Editing a nanobody against D-aminoacyl-tRNA deacylase

The target was D-aminoacyl-tRNA deacylase, an enzyme that removes D-amino acids from mischarged tRNAs. The deuterostome sequence used here may cover only part of the protein.

Target sequence: MTEKGSGPVARTVLQQCLQARLQVKPAEENSEAQFVQIDRGMVIYICFFKGATDDILPKMVSTLLNLRLCESDSGKMVSVLELPGSLLIVPQATLGGKAKGRAMQYHNNISKEDGLRLYRRLCFSV

Starting nanobody (VHH, 114 residues): QVQLVETGGGLVQPGGSLRLSCTASGFLVILIERTWYRQAPGKQRELVAVIELFEDEKNYTDSVRGRFTISRDNTKNMVYLQMNSLKPEDTAVYYCNVNKSNSWGQGTQVTVSS

Structure prediction before any mutation:
């Protein structure tokens, strides 16, 4: 009856924060490193796998915005919308790694092009 | 919600220059795409310029290519539009946007007349 041809299509790690800062461009000759920053909210690391499509994004957005994973000033667990807080969503290919011997393998990761497209759509949908 | 504030508009003679600024604040997600739009009286809002964060790609509508330059300062969540060689047809309210959002500021008026 049930046929499973693949595993999960994405992996996320969620981390609440009082402040977070991400380098988006390294320092180069004649230019300084560039950063983006949020105050209170969540950092969400994400890796898309082969087979991921736009279809997963509505549920993902709904889950990320509504799960009560943030601790309010009163100690009550609330969603990032209820804090309210901001989101820093970080593409992180290393989340797709699987150990094999002493090496890491990333064969299940979606292509860089498709991953960026899905990442953009995710960020635009929040 | 993200809050957008446009500044830098004004009255200028044809051939003149203006520099517009856009500040983004409030609820923030990574601002991958920053855009400028404009809306002349009685017309629909139209795209003017876009800049992308990761690929450093800039694109412009044909009527402004070579005259307008979009740039950004990510540490201040600012985007700019340098407008040179201004023409009467550039007269409009200019708006910025982020990530194709539904959030809009009040815009900044640019008027080019002799």
């Amino acid at each position: 009856m049930t046929e499973k041809g693949s595993g999960p299509v994405a992996r996320t790690v969620l981390q609440q924060c009082l402040q977070a800062r991400l380098q988006v461009k390294p320092a180069e000759e004649n230019s300084e490193a560039q950063f983006v920053q949020i105050d209170r909210g969540m950092v969400i690391y994400i890796c898309f796998f082969k087979g991921a499509t736009d279809d997963i994004l509505p549920k993902m957005v709904s889950t990320l915005l509504n799960l009560r994973l943030c601790e309010s000033d009163s100690g009550k667990m609330v969603s990032v919308l209820e804090l309210p807080g901001s989101l820093l969503i970080v593409p992180q290919a290393t989340l797709g790694g699987k150990a094999k011997g002493r090496a890491m393998q990333y064969h299940n990761n979606i292509s860089k092009e498709d991953g960026l497209r899905l990442y953009r759509r995710l960020c635009f949908s929040v | 919600q993200v809050q957008l504030v446009e500044t830098g508009g004004g009255l200028v003679q044809p051939g003149g220059s203006l520099r517009l600024s856009c500040t983004a604040s409030g609820f923030l997600v990574i601002l991958i795409e920053r855009t400028w739009y404009r809306q002349a009286p009685g017309k629909q809002r139209e795209l003017v310029a876009v800049i992308e964060l990761f690929e450093d790609e800039k694109n412009y509508t044909d009527s402004v290519r070579g005259r307008f330059t979009i740039s950004r300062d990510n540490t201040k969540n600012m985007v700019y539009l340098q407008m040179n060689s201004l023409k009467p047809e550039d007269t409009a309210v200019y708006y910025c946007n982020v990530n194709k959002s539904n959030s809009w500021g009040q815009g900044t008026q640019v008027t080019v007349s002799s």

Residues are numbered sequentially along each chain, without an antibody numbering scheme. The site on the target combined a strand from S86 to I89, neighboring strand residues including V24, K25 and V36, and a helix presenting Y119, R120, C123 and F124. The starting nanobody laid CDR1 against the S86 strand and the helix, reached target V24, K25 and R120 with CDR2, and touched target F124 with CDR3.

All structures and outcomes here were computed, and none was checked by experiment. Each design was made from the best one so far, called the baseline, and compared with it.

1. Changing L to M at position 31 in CDR1 made the nanobody a better predicted binder than the starting baseline. Neither side chain kept a consistent contact with the target, and the only change noted elsewhere was that binder V29 stopped touching target C123. The contacts did not explain the gain, although an indirect effect on loop shape was possible. M31 was carried forward.

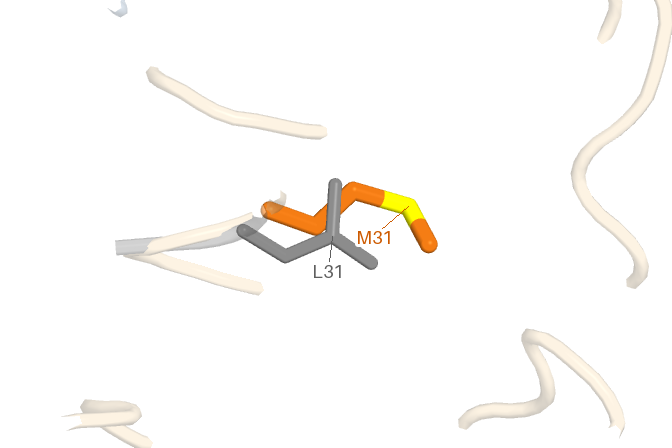
L to M at position 31, with the old side chain gray and the new one orange; target residues, blue in close-ups, are too distant to appear here. The close-ups each come from a single predicted structure, whose polar contacts are dashed; only those that persist from model to model count as bonds in the text.

2. The design with L to R at position 28 in CDR1 was predicted to bind more loosely. Arginine kept the backbone pairing with target L87 and reached target L81 and V126, but the hydrogen bond to target S86 disappeared. Binder F27 also lost target L81 and L87, and binder I30 lost target C123, while binder F54 picked up target L22. A long, charged side chain beside this hydrophobic patch may have unsettled its neighbors. L28 stayed.

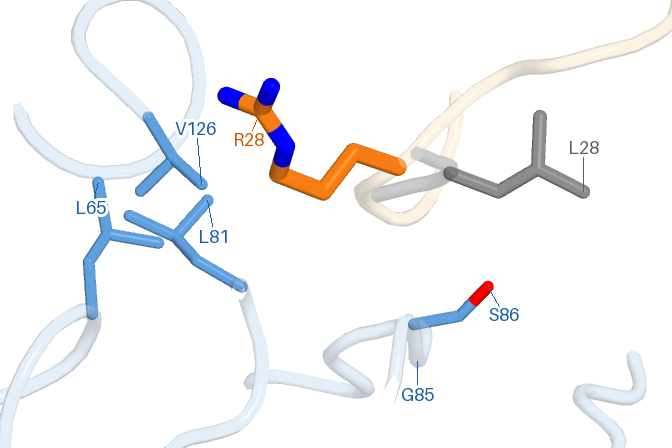
L to R at position 28, with target L65, L81, G85, S86 and V126.

3. The edit I to T at position 30 in CDR1 gave a gain in predicted affinity. Isoleucine had rested against target V36 and C123. Threonine instead paired its backbone with target L87 and hydrogen bonded to the backbone of target I89, and binder N99 gained a hydrogen bond to the backbone of target C123. Threonine keeps the strand-friendly beta branching of isoleucine and adds a hydroxyl, which probably suited the polar edge of the target strand. This became the baseline.

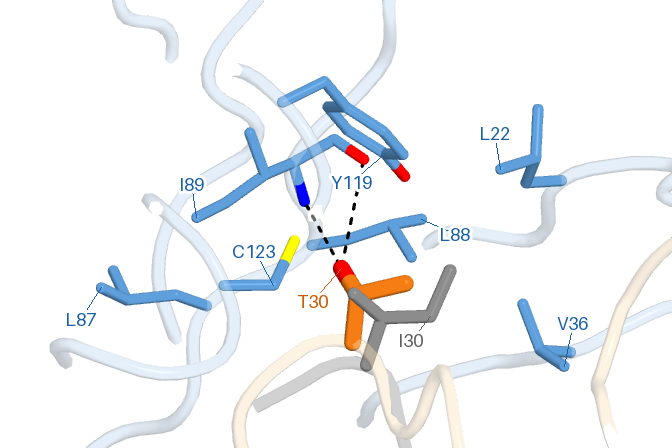
I to T at position 30, with target residues including V36, L87, I89 and C123.

4. In the prediction, L to G at position 28 appeared strongly detrimental to binding. Leucine had used its backbone to hydrogen bond with target S86 and L87, whereas the glycine design could not be placed reliably on the target. Glycine offers the same backbone groups, so its extra flexibility may have made the strand pairing harder to hold. The edit was dropped.

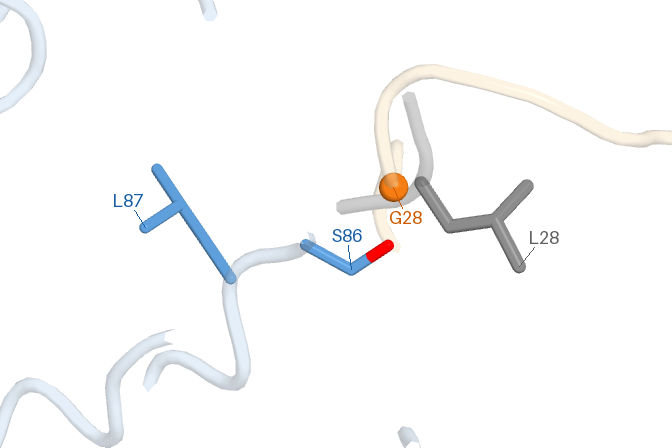
L to G at position 28, overlaid on the baseline pose beside target S86 and L87.

5. Relative to the baseline, L to A at position 53 in CDR2 produced a far poorer predicted binder. Leucine had covered target V24 and V36, and no dependable binding arrangement emerged with alanine. A methyl group was probably too short to reach those valines and shield them from water. L53 was retained.

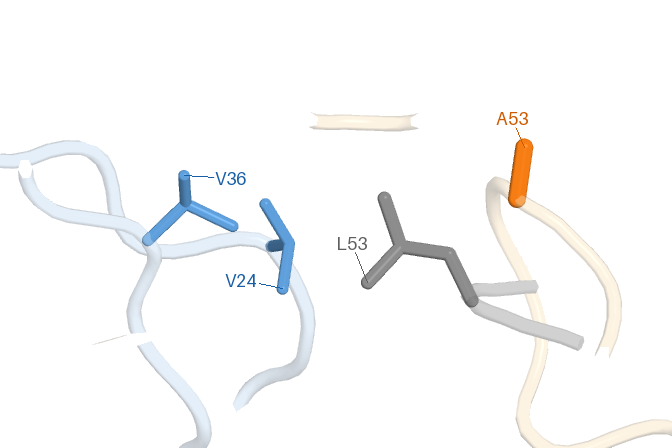
L to A at position 53, with target V24 and V36.

6. The sequence containing E to N at position 33 in CDR1 was expected to bind much more loosely. Glutamate had formed a salt bridge with target R120 while lying against target F124. The asparagine design had no trustworthy pose to inspect, but a shorter, neutral side chain could plausibly have weakened both interactions. The baseline stood.

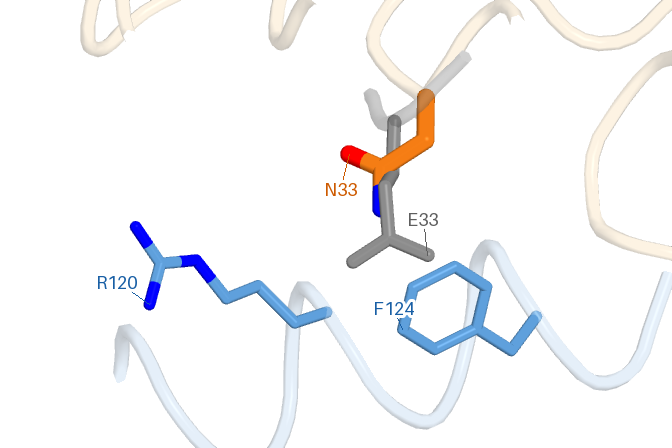
E to N at position 33, with target R120 and F124.

7. Combining T to R at position 30 with E to L at position 33 gave a large loss of predicted affinity. The edits removed the hydroxyl that bonded to the backbone of target I89 and the acid that paired with target R120, and the model no longer settled on a convincing complex. Either change could have been responsible, and this design did not separate them. Neither was kept.

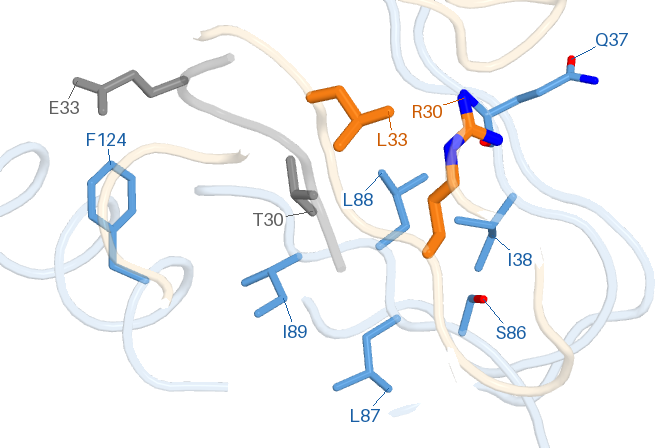
T to R at position 30 and E to L at position 33, overlaid on the baseline pose with target residues including L87, I89 and F124.

8. Together, E to D at position 52 and F to L at position 54, both in CDR2, appeared beneficial to predicted binding. Aspartate preserved the salt bridge with target R120. Where phenylalanine had touched target V24 and Y119, leucine lay against Y119 and R120. Binder E55 gained a salt bridge to that arginine as binder E33 lost its own, binder D56 settled against target K25, and binder L53 and N74 left target V36. The smaller side chains may have let CDR2 fit around the arginine more comfortably, though neither edit could be credited alone. Both entered the baseline.

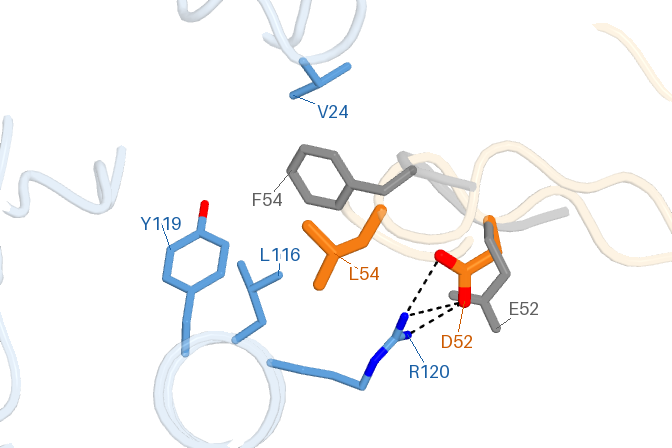
E to D at position 52 and F to L at position 54, with target V24, L116, Y119 and R120.

9. Changing L to H at position 53 made the nanobody a much poorer binder in the model. Leucine had still been touching target V24, and with histidine the binding position became uncertain. A flat, polar ring was probably a poor substitute for an aliphatic side chain against valine. The edit was discarded.

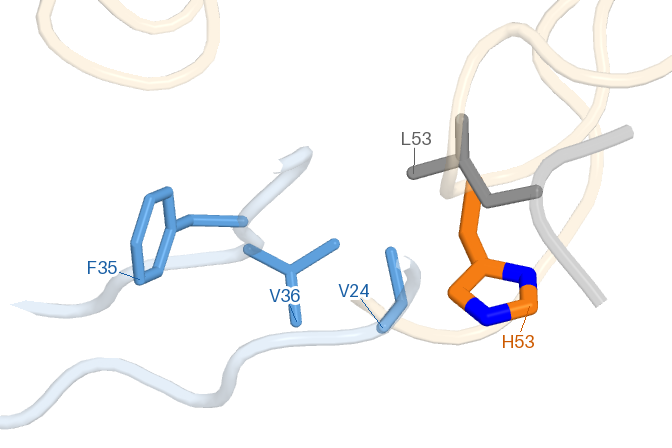
L to H at position 53, overlaid on the baseline pose with target V24, F35 and V36.

10. With F to M at position 27 in CDR1, the design was predicted to bind about as tightly as the baseline. Phenylalanine had spread across target L65, V80, L81, G85, S86, L87 and V126, while methionine kept to V80, L81 and L87. Contacts from binder V29, L53 and N77 to target I89, V24 and Q37, respectively, also disappeared. The contacts alone did not explain the parity, but covering the hydrophobic center of the patch may have been enough. F27 stayed.

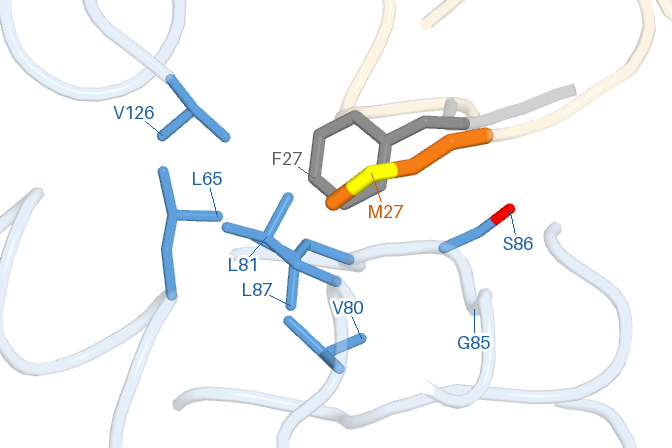
F to M at position 27, with target residues including L65, V80, L81, L87 and V126.

11. Pairing D to E at position 56 in CDR2 with N to R at position 99 in CDR3 led to a steep drop in predicted affinity. Aspartate had made a salt bridge with target K25, and asparagine had sat against target F124. No reliable complex was obtained after the edits. The longer acid may have spoiled the lysine pairing, or arginine may have brought unwelcome bulk and charge to the helix, but the effects were not isolated. Both edits were dropped.

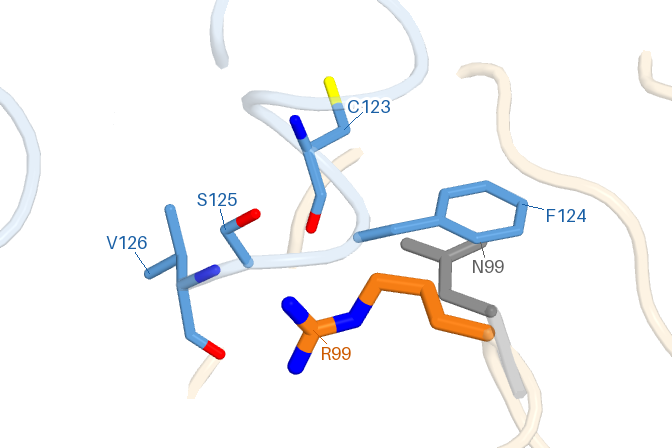
N to R at position 99, overlaid on the baseline pose with target C123, F124, S125 and V126.

12. The edit I to Y at position 32 in CDR1 appeared very harmful to modelled binding. Isoleucine had nestled among target Y119, C123 and F124 on the helix. Tyrosine retained only C123, and binder T30 lost its contact with that cysteine. The space seemed to suit a compact hydrophobic group better than a long ring with a polar tip. I32 remained.

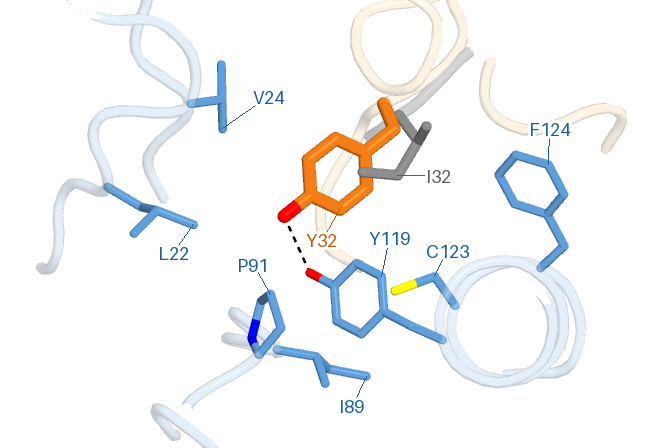
I to Y at position 32, with target residues including I89, Y119, C123 and F124.

13. Against the baseline, E to I at position 33 made a far poorer predicted binder. Glutamate had leaned on target F124, whereas isoleucine found no lasting target contact. Binder T30 also lost target C123, and binder N77 lost its hydrogen bond to the backbone of target Q37. The salt bridge from this position was already absent in the baseline, so breaking it could not be the reason. Glutamate's reach, or its general attraction to the nearby positive charge, may have mattered, which would also fit the asparagine result. E33 was kept.

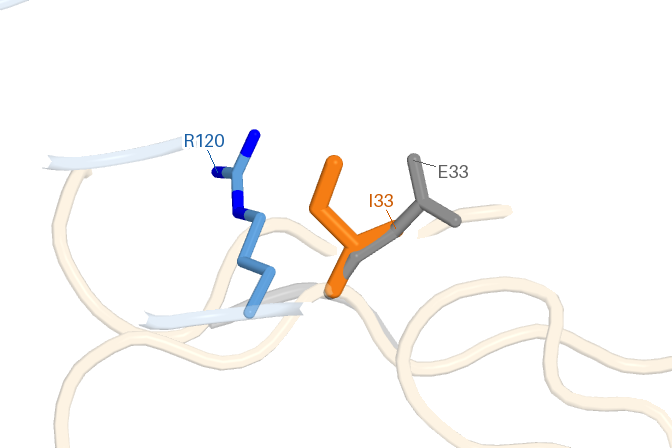
E to I at position 33, with the baseline binder overlaid on the new pose near target R120.

14. The sequence carrying T to R at position 30 alone was predicted to bind far more loosely. Threonine had hydrogen bonded to the backbone at target L87 and I89 while fitting against target L88 and C123. Arginine left the binding mode unresolved, probably because it was too long and too charged for that space. This suggested that it could have sufficed for the loss in design 7, although the baseline differed. T30 stayed.

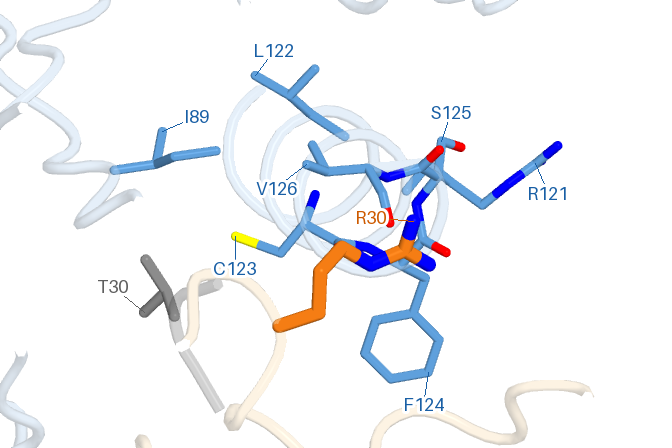
T to R at position 30, overlaid on the baseline pose with target residues including I89, C123, F124 and V126.

15. The edit L to K at position 53 brought a large loss of computed affinity. Leucine had contacted target V24, and the lysine design yielded no credible placement. Lysine would put a charge beside a nonpolar surface, not far from target K25. Taken with alanine and histidine, this pointed to a need for both hydrophobicity and adequate size. The baseline was unchanged.

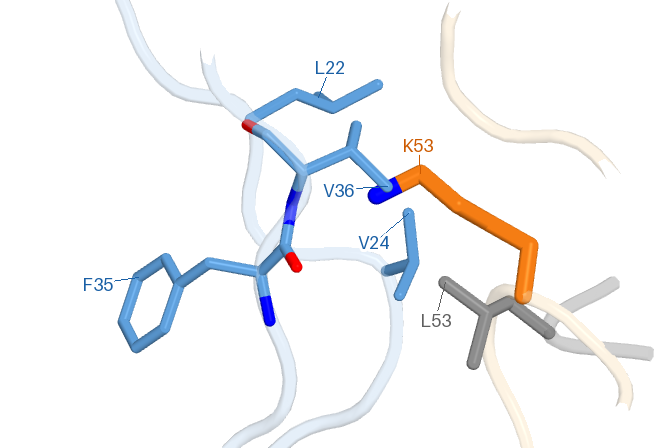
L to K at position 53, overlaid on the baseline pose with target L22, V24, F35 and V36.

16. Made together, L to V at position 28 and L to F at position 54 appeared severely detrimental to predicted binding. Binder L28 had supplied backbone hydrogen bonds to target S86 and L87, and binder L54 had touched target Y119 and R120. The new complex was too uncertain to interpret. Phenylalanine had been tolerated earlier, which cast some suspicion on valine, but that was alongside binder E52 rather than D52, so the cause stayed open. Neither edit was adopted.

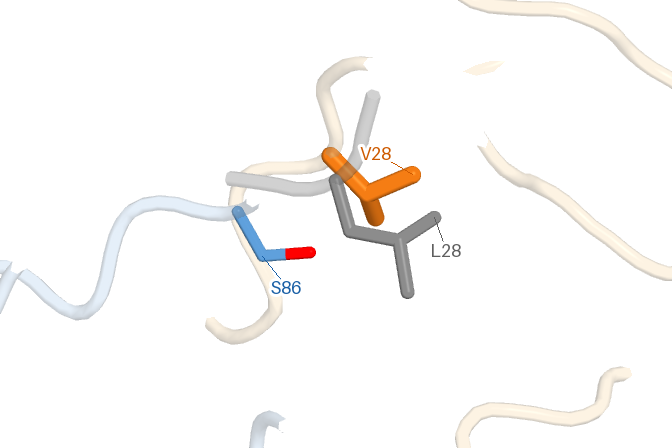
L to V at position 28, with target S86.

17. Changing T to Y at position 30 left a much poorer predicted binder than the baseline. Tyrosine kept the backbone pairing with target L87 and the contact with L88, and it reached target V24, V36 and Y119. However, it gave up target C123 and the hydrogen bond to target I89. Binder V29 gained target C123 and binder N74 paired backbones with target F35, while binder F27, L53 and N74 lost target V126, V24 and Q34, respectively. The ring may have displaced its neighbors, and as with isoleucine, nonpolar contact seemed a poor trade for a small, well-placed hydroxyl. The edit was dropped.

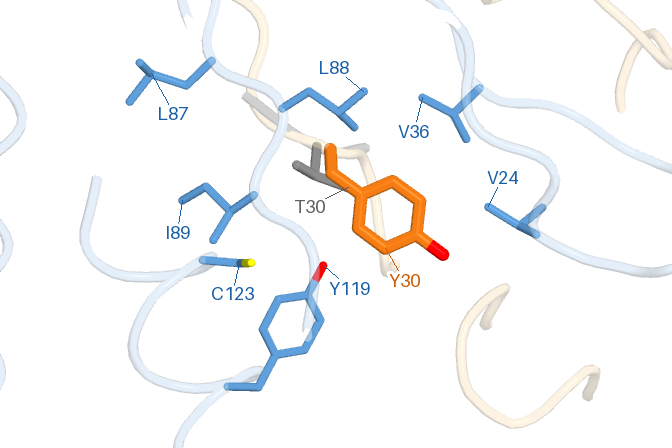
T to Y at position 30, with target residues including V24, V36, L87, I89 and Y119.

The best overall was design 8, which carried M31, T30, D52 and L54. It was predicted to bind far better than the starting nanobody, with moderate confidence in the modelled interface.

Final sequence: QVQLVETGGGLVQPGGSLRLSCTASGFLVTMIERTWYRQAPGKQRELVAVIDLLEDEKNYTDSVRGRFTISRDNTKNMVYLQMNSLKPEDTAVYYCNVNKSNSWGQGTQVTVSS

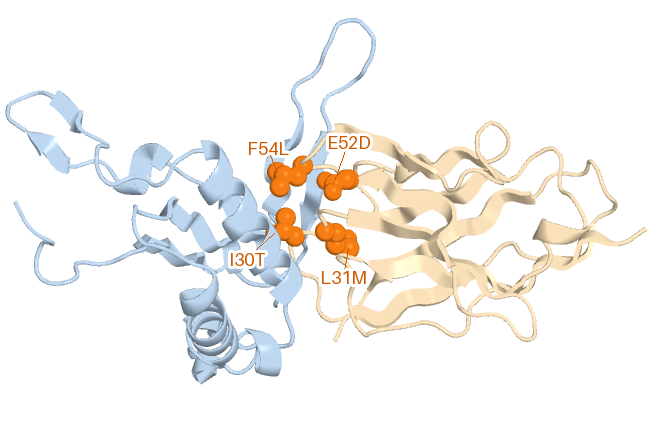
The whole final complex, with the target pale blue, the binder pale orange and the side chains that differ from the start as orange spheres.

Overall, the predictions favored a CDR1 that paired its backbone with the target strand from S86 to I89. On the binder, that meant leucine at position 28 and a small hydrogen-bonding threonine at 30, flanked by a hydrophobic phenylalanine or methionine at 27, a compact isoleucine at 32 and glutamate at 33. Methionine at 31 helped for reasons the contacts did not reveal. In CDR2, they favored leucine at 53 against target V24, acidic side chains facing target R120 and K25, and the combination of binder D52 and L54.

The predictions argued against glycine or arginine at binder position 28, bulky residues at 30, tyrosine at 32, neutral replacements at 33, and small, polar or charged residues at 53.